Target, a nitroreductase family protein from a Candidatus Bathyarchaeota archaeon: MTILETATSRRTTRKYKQDPVSEDDIRYVLETIRQSPSGSNAQPWQVIIVDDLEVKKAIREASEEGEMAFYESISPERRKGYNAKGLSPSKPLLTEAPVLLVVLGDTTAPNYKPSVWVSIGFAILASEERGLSTVTYTPSDPVLVTVALSAPEGYLVEAILPLGYSDDPKPKEPRKPVEKFTQWNKGGHNSH

Starting design, a 64-residue minibinder: SARRRKYQRLARHALRQVRFSRRQLRRVLRRDPGDHARIRLYRRLARAYRRLYRKKVRRARAAQ

In silico complex, binder last:
């Protein structure tokens, strides 16, 4: 399977079957994260692998608390826009998915976020290659989730990646053609 | 009790996190006071772990 084929088949998945994820597949994803480049080779990531339902519930509760506060902070017009798209503070995927990979960043490392997000990109493609589905859930209040997990000192939750087999019928959303986001040599130049 | 000891361990962990966050806040304020994002983060982490500490202390006292 080529990288382009993997990227093409990958789609955001928010409903998961309960079928277990093998430890071999989880290790494969973690080994792929291990190969990610990072600034100064700092490797500023930690991953908490969660398969325990009570821990998933604690993560969901902390996540939903932050989402509720976010929803209350935005205008009613923005809230209506989110509701029309079917979005809400409720995050049932966090208890439905058989595994959560909680990806944390070392806040004491310079420029840690770009490095951690490269590793998240590696994780997404590795998961798809193994036939797993995922999404990058970025908590509105990562501090609440971090505290709920007894995270290592200096680390903050950057994203939560549920891992599982898809039960989500929603198709992949369309992608702009390459020409819409590429330019040669300088801005405004579409032709080589 | 086993439940009281569990809450005491959780309280100690939270207190260590408060101390770490406050140390990082002081370091950023001294060395890079223009890093407002890290200043806000460490203040927020210290506050969140302090709330957790207080909660676990209360639960330890109630678990007799």
């Amino acid at each position: 399977m080529t990288i382009l084929e993997t990227a093409t088949s990958r789609r955001t998945t928010r409903k998961y079957k309960q079928d277990p994820v093998s430890e071999d597949d989880i290790r494969y994803v973690l080994e792929t994260i291990r190969q990610s480049p990072s600034g100064s080779n700092a490797q500023p990531w930690q991953v908490i692998i969660v398969d325990d339902l009570e821990v998933k519930k604690a993560i969901r509760e902390a996540s939903e608390e932050g989402e509720m506060a976010f929803y209350e902070s935005i205008s009613p017009e923005r809230r209506k826009g989110y509701n029309a798209k079917g979005l809400s503070p409720s995050k049932p995927l966090l208890t439905e998915a058989p595994v959560l990979l909680v990806v944390l960043g070392d806040t004491t490392a310079p420029n840690y976020k770009p490095s951690v997000w490269v590793s998240i990109g590696f994780a997404i493609l590795a998961s798809e290659e193994r036939g797993l589905s995922t999404v990058t859930y970025t908590p509105s209040d990562p501090v609440l989730v971090t505290v709920a997990l007894s995270a290592p000192e200096g680390y903050l939750v950057e994203a939560i990646l549920p891992l599982g087999y898809s039960d989500d019928p929603k198709p992949k959303e369309p992608r702009k053609p390459v020409e819409k986001f590429t330019q040669w040599n300088k801005g405004g130049h579409n032709s080589h | 009790s086993a439940r009281r000891r569990k809450y005491q361990r959780l309280a100690r962990h939270a207190l260590r996190q408060v101390r770490f966050s406050r140390r990082q806040l002081r370091r950023v304020l001294r060395r890079d006071p223009g890093d407002h994002a890290r200043i806000r983060l460490y203040r927020r982490l210290a506050r969140a772990y302090r709330r957790l500490y207080r909660k676990k202390v209360r639960r330890a006292r109630a678990a007799q």

The target site comprises a largely nonpolar helical patch around V143 and V147, a loop from S150 to G154, and another loop bearing T107 and T108. The binder's first helix initially meets these loops through H13, Q17, F20 and Q24, while its second runs from target T107 to the helical patch. All structures and binding outcomes here are computed, and none has been tested by experiment.

## Round 1: Position 42

If Y42->F is made, binding is predicted to be much poorer. On the binder's second helix, Y42 both rests against target T107 and hydrogen-bonds to it. Phenylalanine keeps the packing but has no hydroxyl for the bond, and binder R38 also loses its bond to the backbone of target A109. This pose seems to depend on those polar links. The starting design remains the incumbent, the best so far.

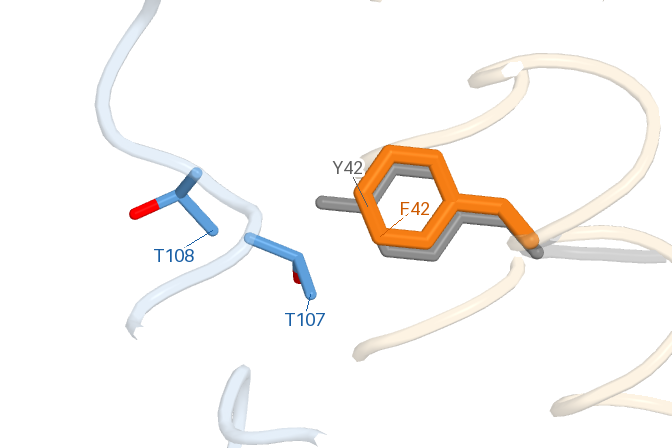
Y42->F near target T107 and T108, with the old side chain gray, the new one orange and target residues blue. Dashes in these pictures mark polar contacts in a single prediction; the description keeps to bonds found in a majority of the models.

## Round 2: Positions 20, 41, 48 and 49

Incorporating F20->M, L41->V, A48->V and Y49->R is expected to reduce affinity. Binder V48 covers more of the helical patch, R49 still reaches target V147, and new salt bridges form. However, M20 gives up the ring's contacts with target T108 and G154, V41 loses target T107, and binder H13 and Q17 let go of their loop. The losses apparently outweigh the gains, and none of the replacements is kept.

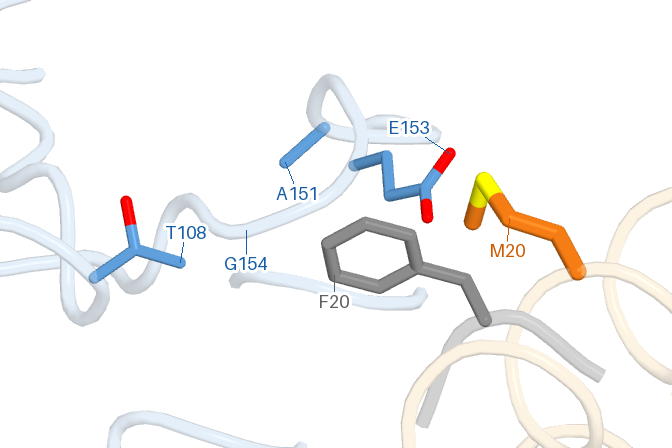
F20->M beside target T108, E153 and G154.

## Round 3: Positions 42, 48, 49 and 52

The variant with Y42->F, A48->S, Y49->F and L52->A is predicted to bind more tightly than the incumbent. The pose shifts. Binder F49 spreads over target V143, T146 and V147, where tyrosine met only V147. S48 contacts target V143, and the small A52 withdraws from V147, which binder L10 and A14 now cover. F42 lies against target T107 and T108, although R38 loses its earlier backbone bonds.

Y42->F, costly alone, is thus accommodated in a different pose, perhaps through better nonpolar packing. No single replacement can take the credit, and all four pass into the new incumbent.

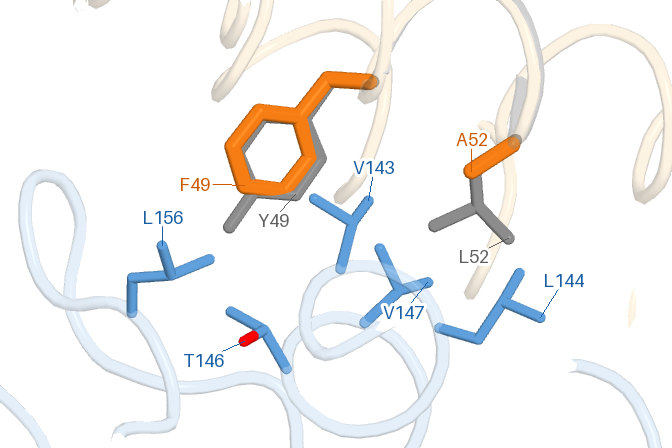
Y49->F and L52->A near target V143, T146 and V147, with the old binder laid onto the new pose.

## Round 4: Positions 10, 14, 17 and 45

Carrying L10->Q, A14->K, Q17->M and L45->M, the binder is severely impaired in predicted binding. No reliable pose emerges, so explanation rests on the old contacts. Polar side chains replace L10 and A14 against target V147, methionine cannot reproduce Q17's hydrogen bond to the backbone of target G154, and L45's fit against target T107 and L156 is altered. Any of these could contribute. The incumbent stands.

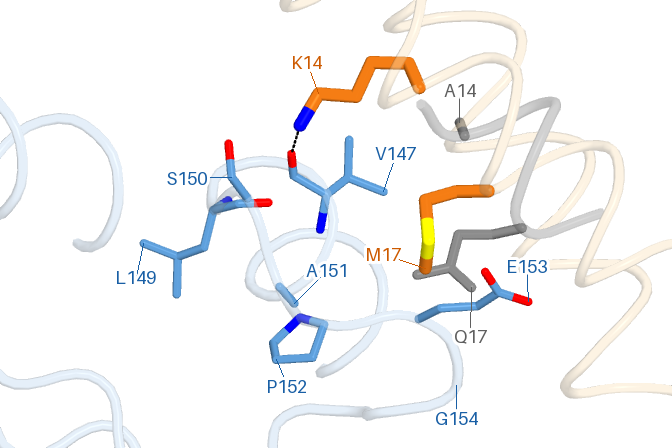
Q17->M and A14->K near target V147 and the S150 to G154 loop.

## Round 5: Position 59

With R59->K, predicted binding is comparable. Near the end of the binder's second helix, either side chain forms a salt bridge with target E65, suggesting that the positive charge serves equally well in both forms. The incumbent keeps R59.

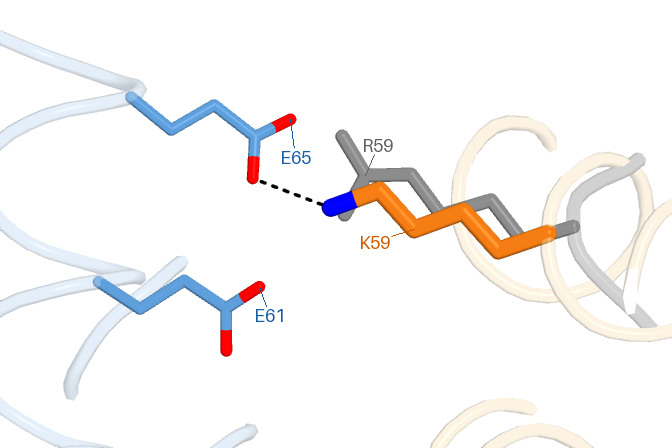
R59->K near target E61 and E65.

## Round 6: Position 13

Incorporating H13->E should boost affinity, according to the prediction. Histidine touches target V147 and S150 and bonds to the backbone of A151, whereas glutamate retains only the S150 contact. The gains lie elsewhere: binder R16 takes up a bond to the A151 backbone and leans on target E153, and binder K6 pairs with target E61. Although binder S48 slips off target V143, the first helix seems to settle more favorably. E13 joins the incumbent.

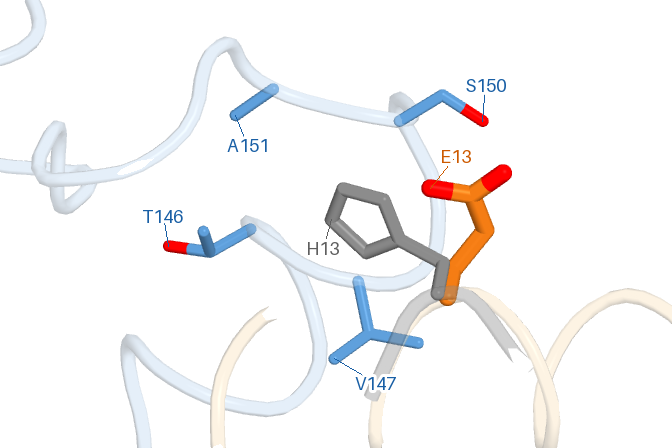
H13->E beside target V147, S150 and A151.

## Round 7: Positions 13, 41, 48 and 49

The variant combining E13->H, L41->Q, S48->A and F49->Y is modelled as binding far less tightly. H13 recovers its bond to the target A151 backbone, while binder R16 loses its hold on A151 and E153, reversing the previous exchange. Y49 lacks phenylalanine's contact with target T146, and A48, like serine, only grazes target V143. A new bond from Q41 to the target T107 backbone evidently does not compensate. The set is discarded.

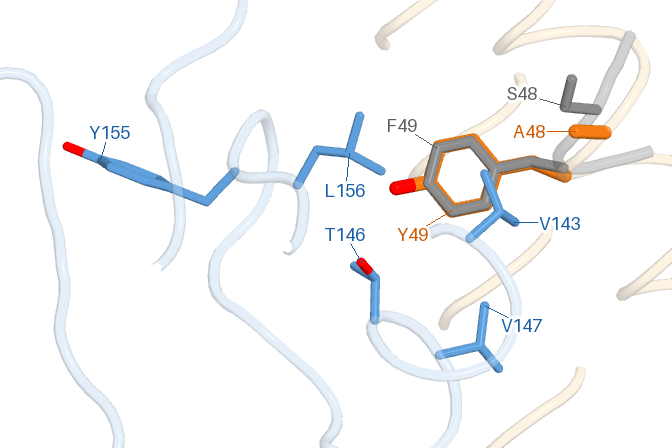
F49->Y and S48->A near target V143, T146 and V147.

## Round 8: Positions 10, 17, 48 and 55

With L10->M, Q17->K, S48->W and K55->N, the binder is greatly weakened in computed binding. Its placement becomes uncertain. In the incumbent, L10 covers target V147, Q17 bonds to the backbone of target A151, P152 and G154, and K55 pairs with target E65. Lysine alters the bonding possible at 17, asparagine removes the charge at 55, and tryptophan may crowd target V143. These effects cannot be separated, and nothing is carried forward.

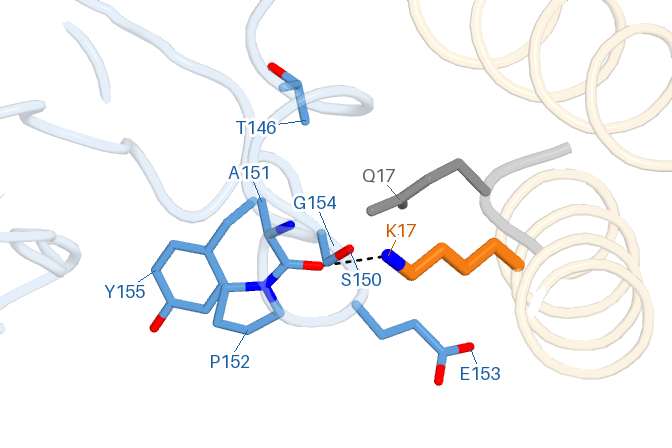
Q17->K beside target A151, P152 and G154.

## Round 9: Position 49

If F49->L is made, binding is likely to be much poorer. The phenyl ring spans target V143, T146 and V147, but leucine reaches only V143. Binder Q17 also loses its bonds to target A151 and P152, and R16 leaves target E153, with only minor packing gained elsewhere. Nonpolar character alone appears insufficient: a broad ring may both cover the patch and help seat the other helix. F49 stays.

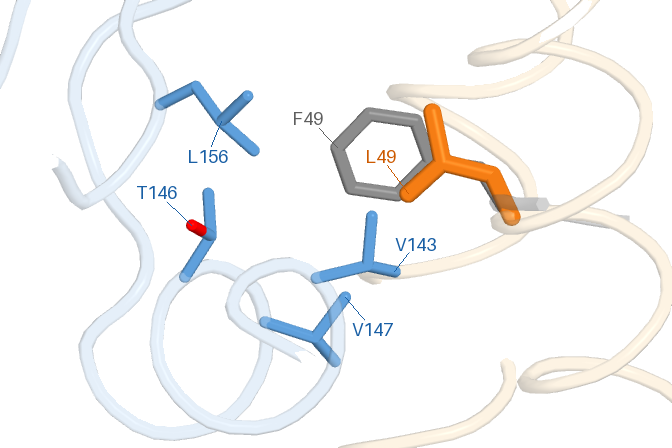
F49->L against target V143, T146 and V147.

## Round 10: Position 17

Incorporating Q17->K alone is predicted to reduce affinity sharply. Again there is no dependable pose. Glutamine's neutral amide can both donate and accept hydrogen bonds, which suits the backbone of target A151, P152 and G154. Lysine is longer, charged and only a donor, and may be hard to accommodate there. This replacement could by itself account for round 8. Q17 is retained.

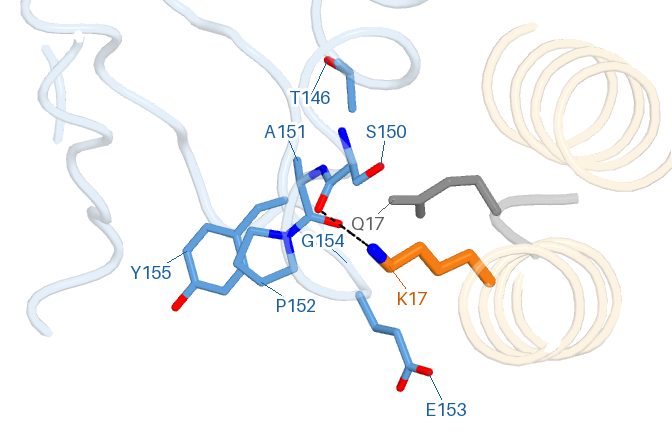
Q17->K alongside the target loop from S150 to G154.

## Round 11: Positions 17, 48, 49 and 56

The Q17->N, S48->R, F49->Y and K56->Y variant is expected to bind about as tightly as the incumbent. The shorter N17 loses the bonds to the target loop, Y49 loses target T146, and Y56 gives up a salt bridge with target E65. R48 gains contact with target V143, but several other packing contacts lapse. The contacts do not explain the even result, though it shows that Q17's bonds can be spared in some combinations. The incumbent is unchanged.

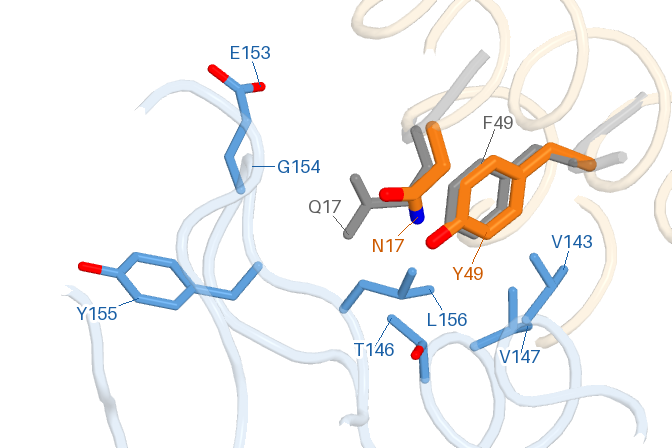
F49->Y and Q17->N near target V143, T146, V147 and G154.

## Round 12: Position 56

Carrying only K56->Y, the binder is improved in predicted binding. It trades the salt bridge to target E65 for a glancing approach to target L144 and V147. A ring may suit the edge of this nonpolar patch, but such light contact does not readily explain the gain. The benefit may have offset losses in round 11. Y56 enters the incumbent.

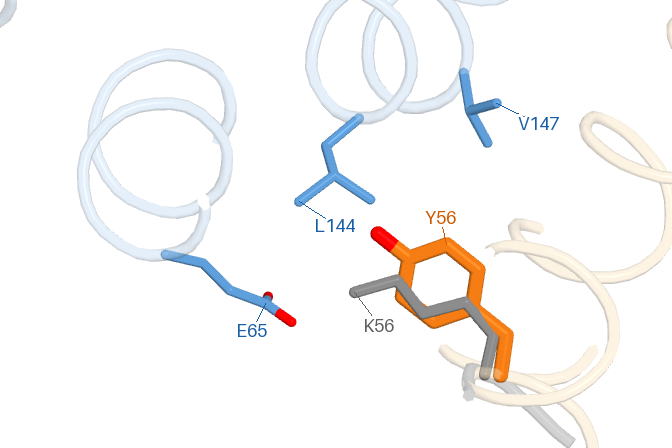
K56->Y near target E65, L144 and V147.

## Round 13: Positions 10, 13, 17 and 20

If L10->M, E13->S, Q17->E and F20->E are made, predicted binding is poorer. M10 extends to target A148, and S13 still touches target S150. E17, however, keeps only the G154 backbone bond, while E20 abandons target T108 and G154 and brings its negative charge close to target E153. Binder R16 also loses its bond to target A151. Repulsion and a looser grip on the loop are plausible causes, and the incumbent holds.

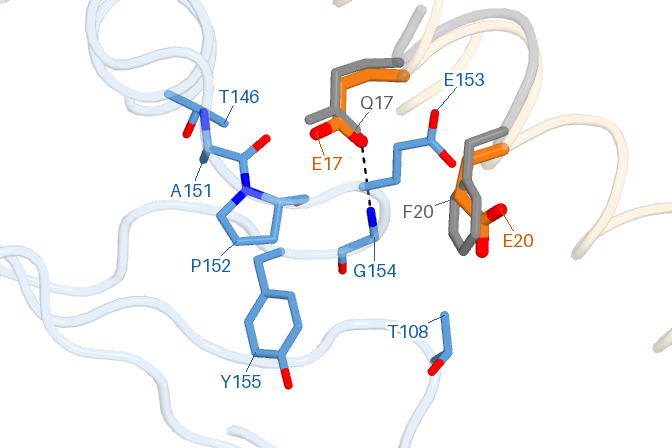
Q17->E and F20->E near target T108, E153 and G154.

## Round 14: Position 16

Incorporating R16->E is expected to lower affinity. Arginine bonds to the target A151 backbone and lies against E153, whereas glutamate scarcely meets the loop. Neighboring binder Q17 loses its bonds to target P152 and G154, although E13 gains one to target S150. A long, positive donor probably suits this acidic stretch better. R16 remains.

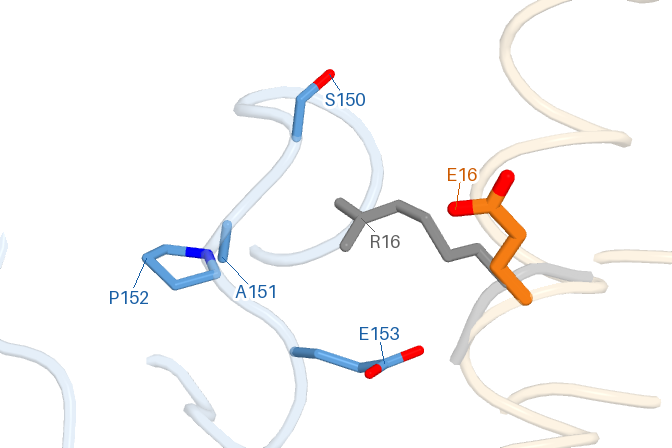
R16->E beside target A151, P152 and E153.

## Round 15: Positions 6, 10, 20 and 42

The variant with K6->N, L10->F, F20->Y and F42->L is predicted to bind less tightly. Y20 preserves the ring's contacts, F10 adds target A148, and binder R16 gains a salt bridge with target E153. Yet N6 loses the pairing with target E61, and L42 falls away from target T107 and T108. These losses are the likelier causes, though neither is isolated. The incumbent is retained.

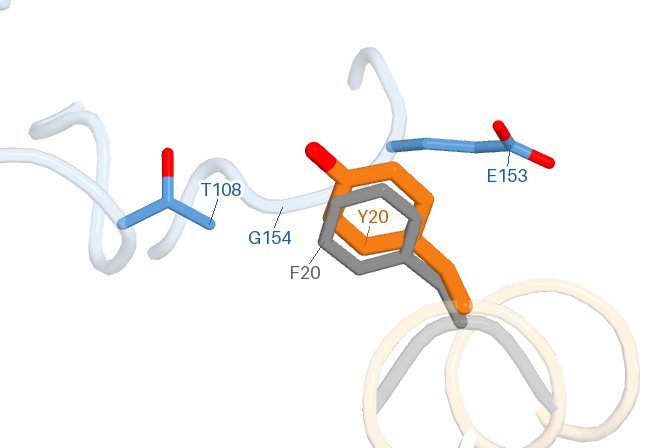
F20->Y beside target T108, E153 and G154.

## The resulting design

The best design overall is the incumbent from round 12: SARRRKYQRLAREALRQVRFSRRQLRRVLRRDPGDHARIRLFRRLARSFRRAYRKYVRRARAAQ

It carries H13->E, Y42->F, A48->S, Y49->F, L52->A and K56->Y. Its modelled interface is confident, and its predicted binding is far better than that of the starting design.

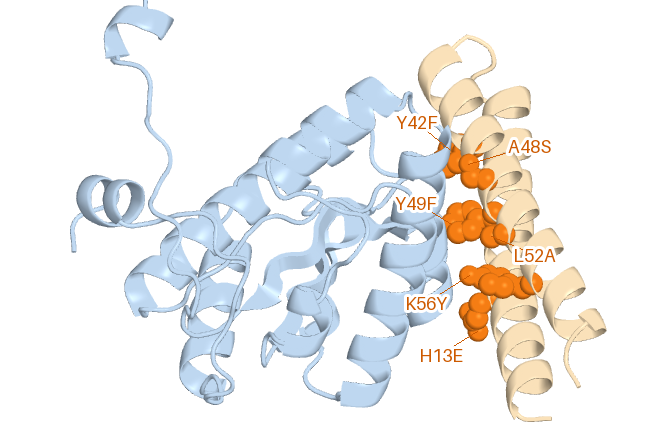
The final complex, with the target pale blue, the binder pale orange and side chains that differ from the start as orange spheres.

## What this target wants

The predictions favor nonpolar coverage of the target's helical patch, with binder F49 across V143, T146 and V147, and L10 and A14 against V147. At the loops they favor binder R16 and Q17 as partners for the backbone from A151 to G154, and rings at binder positions 20 and 42 beside target T108 and T107. Glutamate at binder 13 and tyrosine at 56 each help despite modest direct contact. Positive side chains at binder 6, 55 and 59 complement target E61 and E65, with lysine or arginine serving at 59.

The clearest things to avoid in the binder are leucine at 49, lysine at 17 and glutamate at 16. Evidence from combined replacements also cautions against acid at 20 and polar residues facing target V147. These preferences depend on the pose: in the starting arrangement, the predictions favor keeping the hydroxyl of binder Y42.